# Editing a minibinder against a bacterial four helix bundle protein

The target was a bacterial four helix bundle protein.

Target sequence: MRPHEKLDVWCKAMDFVVTVYKATESFPKEERFGLTSQIRRAAVSVPANIAEGAARRSSKEFIHFISNAQGSASELETELLIAQHLGYLRESDYFEMRETLDNIGRMLIGMTHHLEKSVNREPYTVTRQNWFSLVTVYGSRFTAFSASAAASHRQ

Starting binder: DDDDDDFGDEYLELVLKLLRQLERLAKNNEKAKRYIKALRAIVKDAAEDDDDDEEWRKRLIRILVFVIEILRKQNDDDDDDDDQ

Folding the sequences together gives this model.
Amino acid sequence: MRPHEKLDVWCKAMDFVVTVYKATESFPKEERFGLTSQIRRAAVSVPANIAEGAARRSSKEFIHFISNAQGSASELETELLIAQHLGYLRESDYFEMRETLDNIGRMLIGMTHHLEKSVNREPYTVTRQNWFSLVTVYGSRFTAFSASAAASHRQ
Amino acid sequence: DDDDDDFGDEYLELVLKLLRQLERLAKNNEKAKRYIKALRAIVKDAAEDDDDDEEWRKRLIRILVFVIEILRKQNDDDDDDDDQ
């Protein structure tokens, strides 16, 4: 059982969400539902996609969600750069945040490469229950579309 | 049932229930406590933003469920120390 690899990148992404929420507290109130919200949502989307992908039964699906997490990290980098250029972030804070985001991005790339080797050898069958077969993830009403599509073809 | 119409009230109730489960599972885990604090702030932002879409709120629920399962698994591993 090796949940540590998936947990490590998720934990780093969550640590970064905390950093983002702290850094955006001082943004102008006019940005609360603008740039502040966009930055915070992009930051949350990184660990959210990791978690959703980890709940899937196949490495191919997991790779798809990791790709979405990489897209969110890229959007976040751009939004943080905009915030720095607008004077909302100090240059030193932006640099630290970008470096952390780069590290997360490298971990996501590594996970994709690891999972790609598994796709070449992995059948359709379920193999991920021990890491994140959350009791009800595939049967959950909140993720029913993805789980329902897979379930309808098998049961 | 219309998932869209009633999701706001059911969302908050479910999130608070999941946050309480997370707090019990965190015990003395300092990293988990920090994440629960962040998750509370995220949930508060979502509850105050009338323009939040329901897909974003559903993603927050999935994060909470994910963390609960990780903490349960981690607590079990710490007790048993089972390696494969």

All structures and binding effects here are model predictions, so experiments might show something different.

## The central helices and their margins

Round 1 combined D52E and R59K. Binder loop residue D52 had formed a salt bridge with target R41, while R59, on helix 3, had hydrogen-bonded to target S45 and lain against A48. As a result of the pair, predicted affinity increased, and this became the parent sequence. K59 kept the hydrogen bond and the A48 contact, the new glutamate had no steady partner, and binder I63 reached target M14. The shifted pose may have helped, but neither edit could be credited alone.

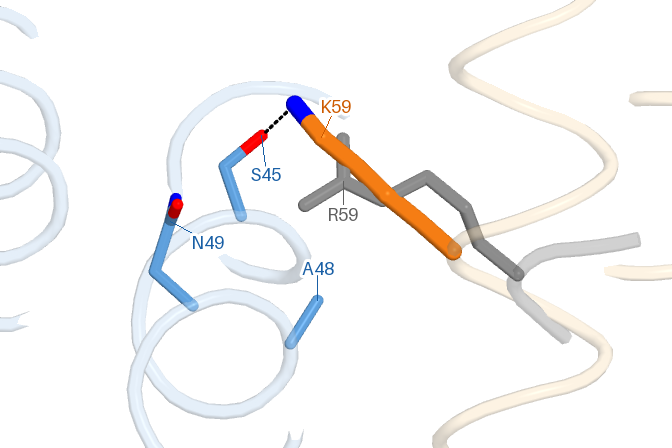
R59K near target S45, A48 and N49, with the old side chain gray, the new one orange and target residues blue. Each close-up shows one of several predicted models, with close polar atoms joined by dashes; a bond that most other predictions lack is treated as absent in the text.

Round 2 tried L39I on helix 2, where leucine had touched target M14, and I61F on helix 3, where isoleucine had no stable contact. With both in place, the modelled binder appeared to underperform the parent sequence, which was retained. F61 reached target F142, but I39 lost M14, perhaps because branching near the backbone fitted that spot poorly.

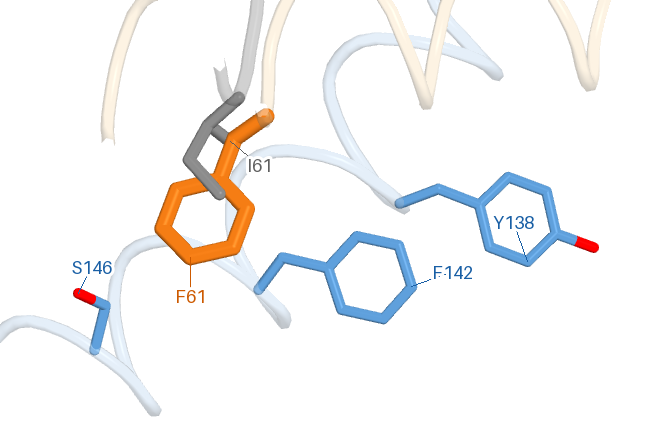
I61F beside target Y138, F142 and S146.

Round 3 paired A38S and V65Y. Binder A38 had rested against target V18, and V65 against target L134 and V135. Relative to the parent sequence, these edits greatly weakened the predicted association and were dropped. No reliable pose emerged, leaving added polarity at 38 and added bulk at 65 as possible causes.

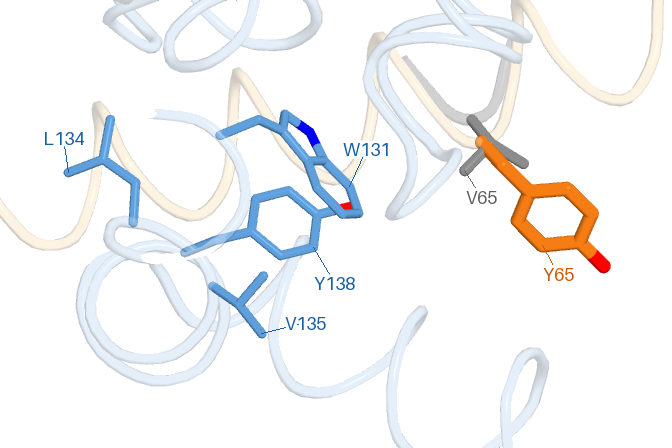
V65Y with target W131, L134, V135 and Y138.

Round 4 made the loop edit D49Y, replacing an aspartate that had salt-bridged to target R41. Predicted affinity held about level, and the parent sequence stayed. Tyrosine lay against target R32, F33 and S37 and hydrogen-bonded to the R32 backbone, plausibly offsetting the lost charge pair.

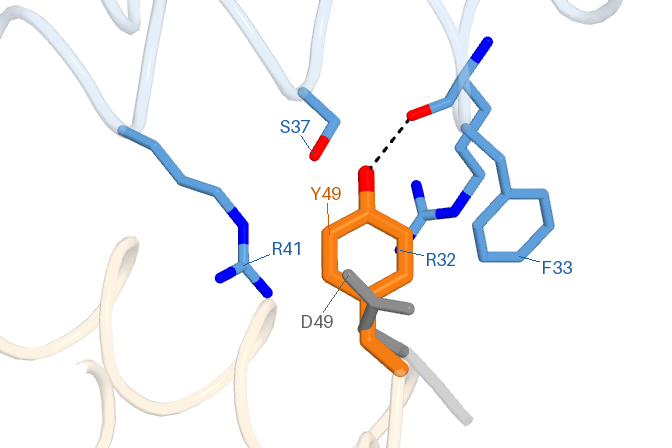
D49Y among target R32, F33, S37 and R41.

Round 5 tested I63L on helix 3, where isoleucine had contacted target M14 and A48. With leucine in place, the binder was predicted to outbind the parent sequence by a wide margin, and replaced it. L63 touched the same residues, but the pose moved, bringing binder R34 onto target V18 and binder A38 onto target Y21, while some hydrogen bonds disappeared. Leucine's shape and greater helix preference may have let the helices seat better.

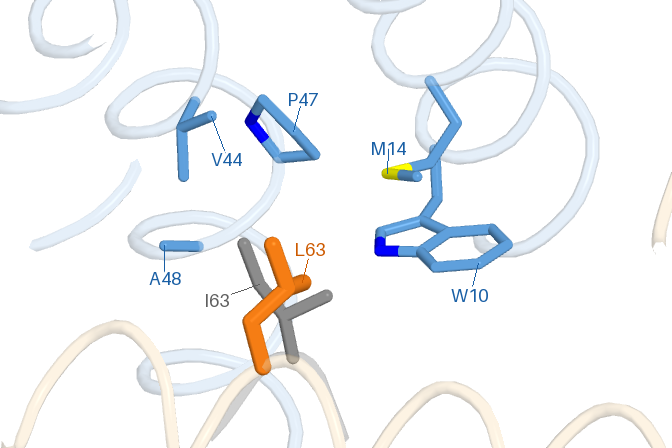
I63L surrounded by target W10, M14, V44, P47 and A48.

Round 6 introduced E54D and L60D on helix 3. E54 had no lasting target contact, and L60 had only grazed target V44. The modelled association was much weaker than that of the parent sequence, so neither was kept. The complex could not be placed confidently. A charge at a hydrophobic position was one suspect, and aspartate's poor helix preference another.

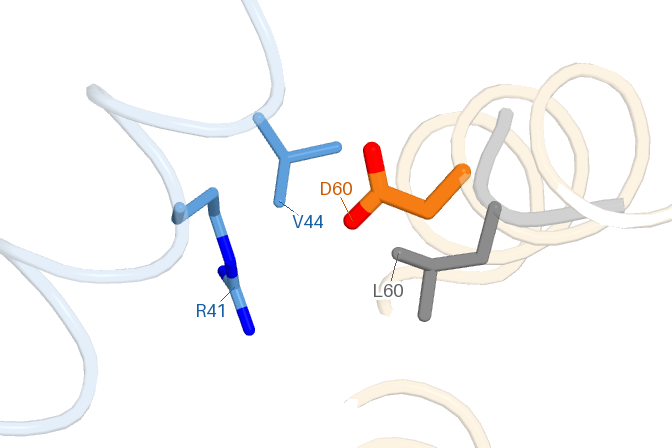
L60D near target R41 and V44.

Round 7 combined E54D with R72Y, removing a helix 3 arginine that had hydrogen-bonded to target Y138. Predicted affinity fell sharply, and the pair was discarded. D54 made no steady contact and Y72 leaned on Y138, while binder Y35 and A38 slipped off target V18 and Y21, respectively. That shift might have come from either edit.

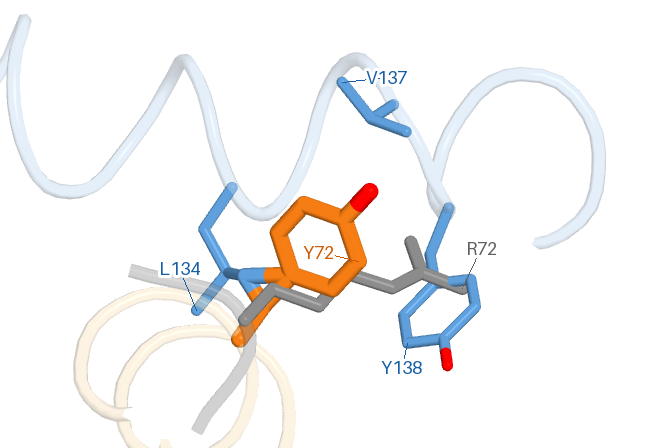
R72Y alongside target L134, V137 and Y138.

Round 8 brought W56L and K58R to helix 3. W56 had covered target R41 and V44, and K58 had brushed target S146. The modelled variant fell far short of the parent sequence and was set aside. R58 gained a salt bridge to target E52, but L56 hardly reached V44, and helix 2 lost contacts with target V18. Leucine was probably too small to stand in for the ring.

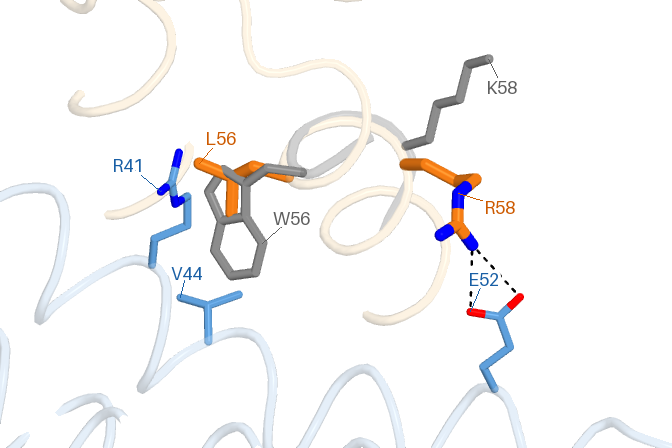
W56L and K58R with target R41, V44 and E52.

## The faces around target D15, W10 and F142

Round 9 tested Y35E on helix 2. Tyrosine had touched target W10, M14, D15 and V18, hydrogen-bonding to D15 and the C11 backbone. The edit severely weakened the predicted association and was not kept. No dependable pose was found; glutamate presumably sacrificed the ring's packing and put a negative charge beside D15.

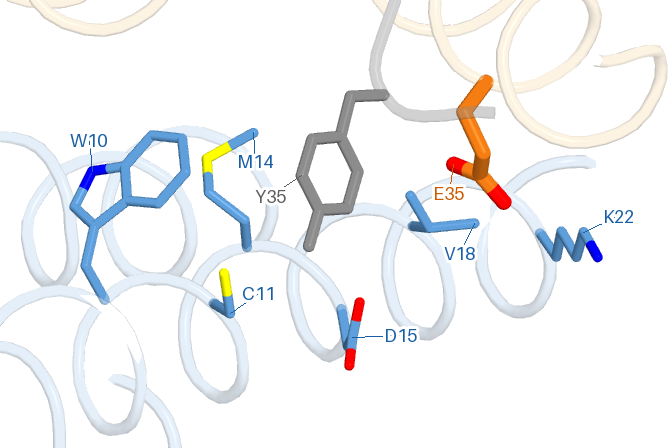
Y35E overlaid on the earlier pose, near target W10, C11, M14, D15, V18 and K22.

Round 10 made I61T and V65G. In the parent sequence, both residues now touched target F142, and V65 also met target Y138. As a result of these edits, computed affinity dropped steeply, and the parent sequence remained. Neither replacement held a target contact. Lost hydrophobic surface and a glycine loosening helix 3 could both have contributed.

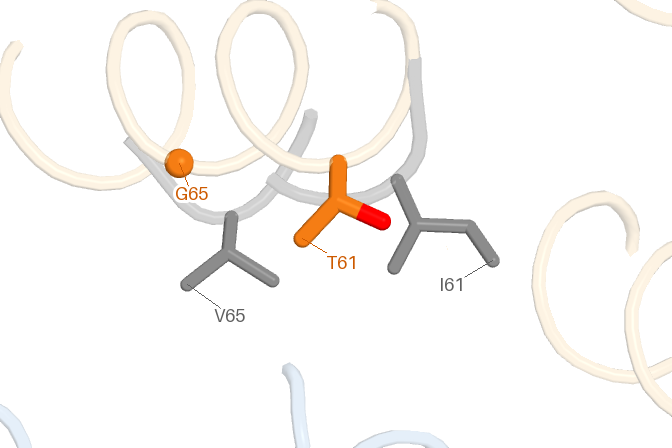
V65G and I61T, with no target residue close enough to be drawn.

Round 11 paired Y35D with E55V, replacing the tyrosine bonded to target D15 and a helix 3 glutamate without a regular partner. The variant was predicted to trail the parent sequence badly and was abandoned. Its pose was uncertain, echoing Y35E and suggesting that this site disfavored acids, although E55V was never tested separately.

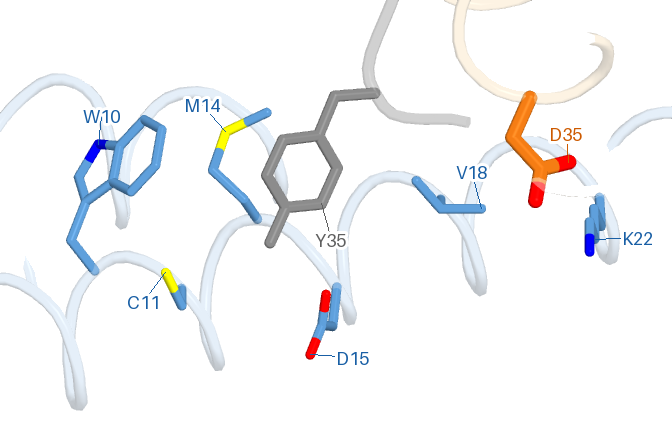
Y35D overlaid on the earlier pose, near target W10, C11, M14, D15, V18 and K22.

Round 12 combined W56F and I70Y on helix 3. W56 had lain against target R41 and V44, and I70 against target W10. Together the edits strengthened the predicted association, giving a new parent sequence. F56 preserved both contacts, as leucine had not, and Y70 spanned target L7, W10 and C11. Binder K37 gained target Y21, while Y35 lost W10 and its bond to C11. Broader coverage by Y70 was a plausible but unisolated cause.

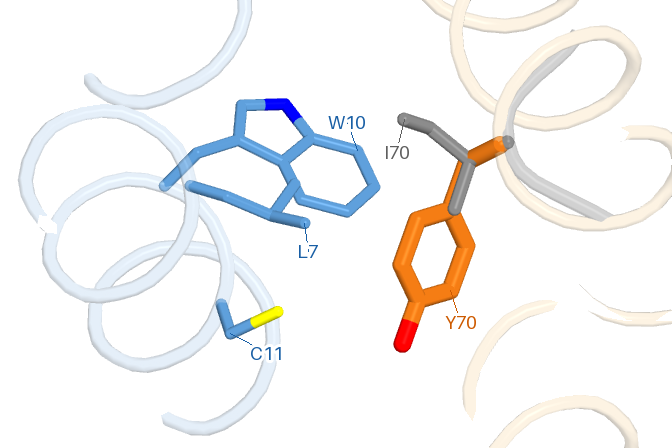
I70Y against target L7, W10 and C11.

## The hydrophobic patch around target W10 and M14

Round 13 tried Y35F and F66G. Y35 had contacted target M14, D15 and V18, with a hydrogen bond to D15, and F66, on helix 3, had sat against target W10, A51 and W131. Predicted affinity decreased greatly, and both edits were dropped. F35 touched W10, M14 and D15 without the hydrogen bond, and G66 barely reached W10 and A51. Either loss could have mattered.

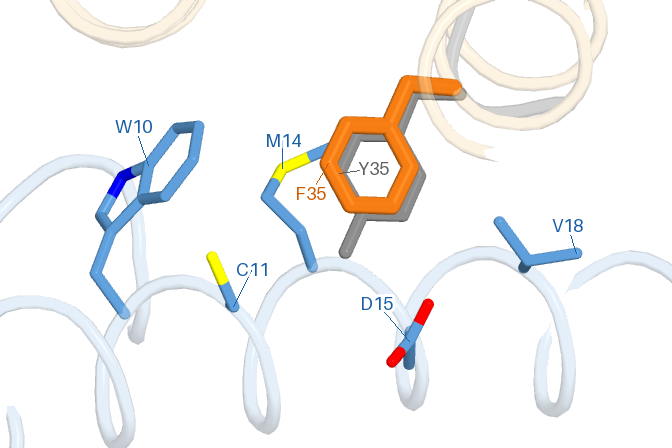
Y35F with target W10, C11, M14, D15 and V18.

Round 14 paired Y35F, again replacing the partner of target D15, with L18E, at a helix 1 position lacking steady target contact. The binder appeared far weaker than the parent sequence in the prediction and went no further. F35 retained only target M14 and V18. E18 found no partner and might have disturbed the binder's own core.

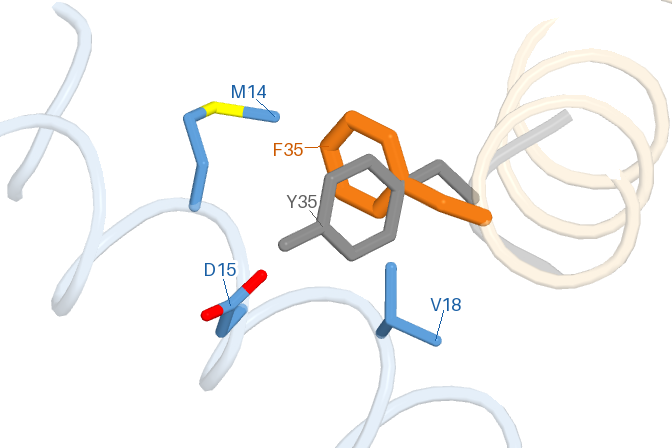
Y35F beside target M14, D15 and V18.

Round 15 made V65G and F66G. V65 by then had no consistent contact, whereas F66 had engaged target W10, A51 and W131. The modelled association weakened greatly, leaving the parent sequence in place. G65 grazed target V135 and G66 grazed W10 and W131, while helix 1 picked up contacts elsewhere. Adjacent glycines likely left a cavity and softened helix 3.

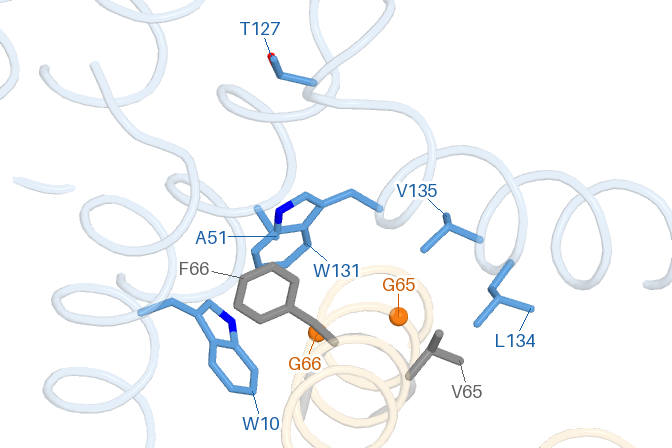
F66G and V65G near target W10, A51, T127, W131, L134 and V135.

Round 16 combined E10A, at a helix 1 position with no stable partner, with F66G, again removing the ring between target W10, A51 and W131. Computed affinity fell a long way, and the pair was not adopted. A10 reached target F145, but G66 scarcely touched W10 and W131. All variants carrying F66G had suffered, which implicated the missing ring, though that edit was never tried alone.

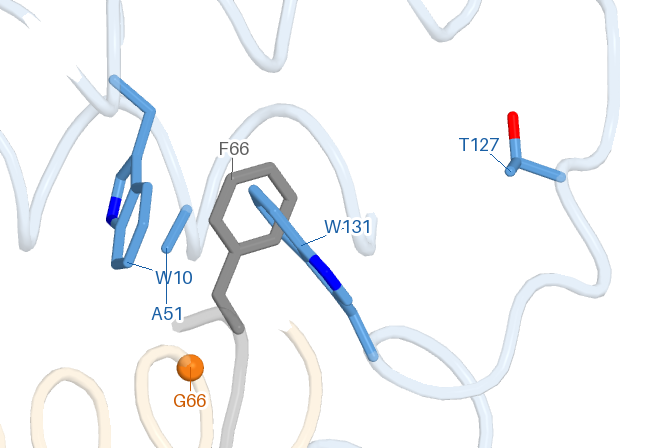
F66G with target W10, A51, T127 and W131.

Round 17 tested Y35F alone, removing only the hydroxyl that had bonded to target D15. The variant was predicted to bind far less well than the parent sequence, which stayed. F35 still contacted target M14 and V18 and added V17, but left D15 as the pose shifted. The hydroxyl apparently helped position helix 2, and its loss could also explain much of rounds 13 and 14.

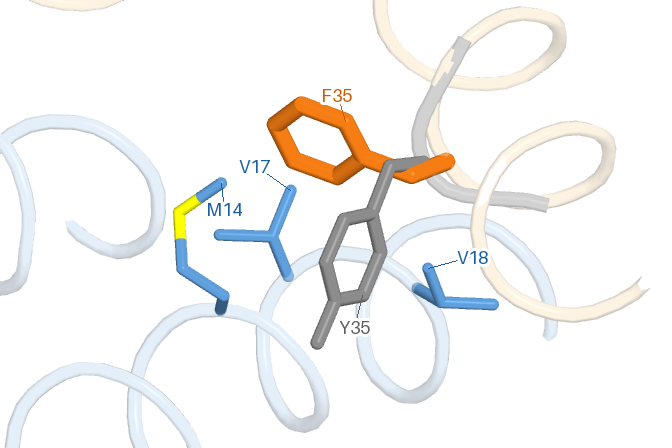
Y35F against target M14, V17 and V18.

Round 18 introduced L63F and E69D on helix 3. L63 had met target M14 and A48, while E69 had no steady contact. The pair greatly weakened the predicted association and was discarded. D69 remained unengaged. F63 added target W10, V44 and P47, but binder V67 lost W10 and Y70 lost target C11, suggesting that the larger ring pushed its neighbors away.

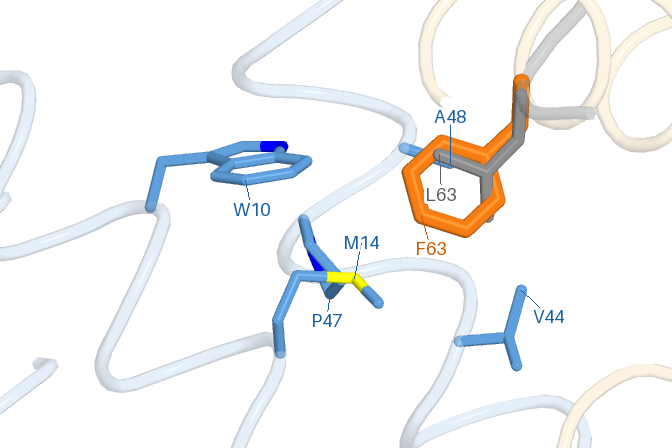
L63F among target W10, M14, V44, P47 and A48.

## What this target wants

The best design came from round 12 and carried D52E, W56F, R59K, I63L and I70Y. It had a confidently modelled interface and was predicted to bind far better than the start.

Final binder: DDDDDDFGDEYLELVLKLLRQLERLAKNNEKAKRYIKALRAIVKDAAEDDDEDEEFRKKLIRLLVFVIEYLRKQNDDDDDDDDQ

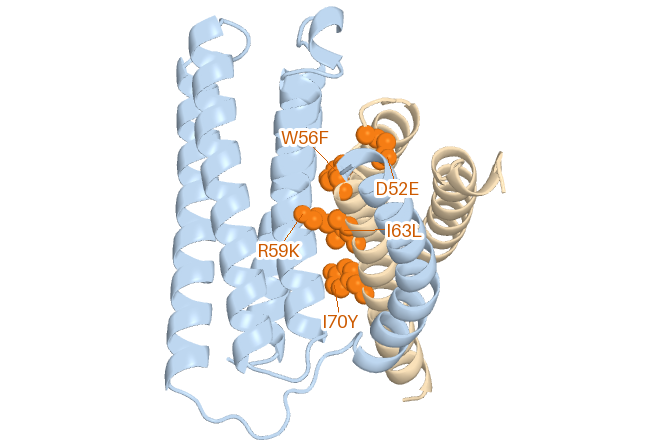
The final complex, with the target pale blue, the binder pale orange and side chains that differ from the start as orange spheres.

The predictions favored binder helices 2 and 3 covering the target's hydrophobic surface around W10, M14, V18 and A48. The clearest preferences were tyrosine at binder position 35, with its hydroxyl bonded to target D15, and leucine at 63, fitted against target M14 and A48. Paired edits gave less certain support to aromatic rings at 56, 66 and 70, alanine at 38 and leucine at 39 and 60. At the rim, binder D45 and E48 paired with target R32, and binder R62 with target E52, while loop position 49 tolerated tyrosine.

The predictions disfavored acids or phenylalanine at 35 and, more tentatively, glycine at 65 or 66, aspartate within helix 3 and extra bulk at 63. They rewarded shape and a well-placed hydrogen bond more reliably than additional contacts.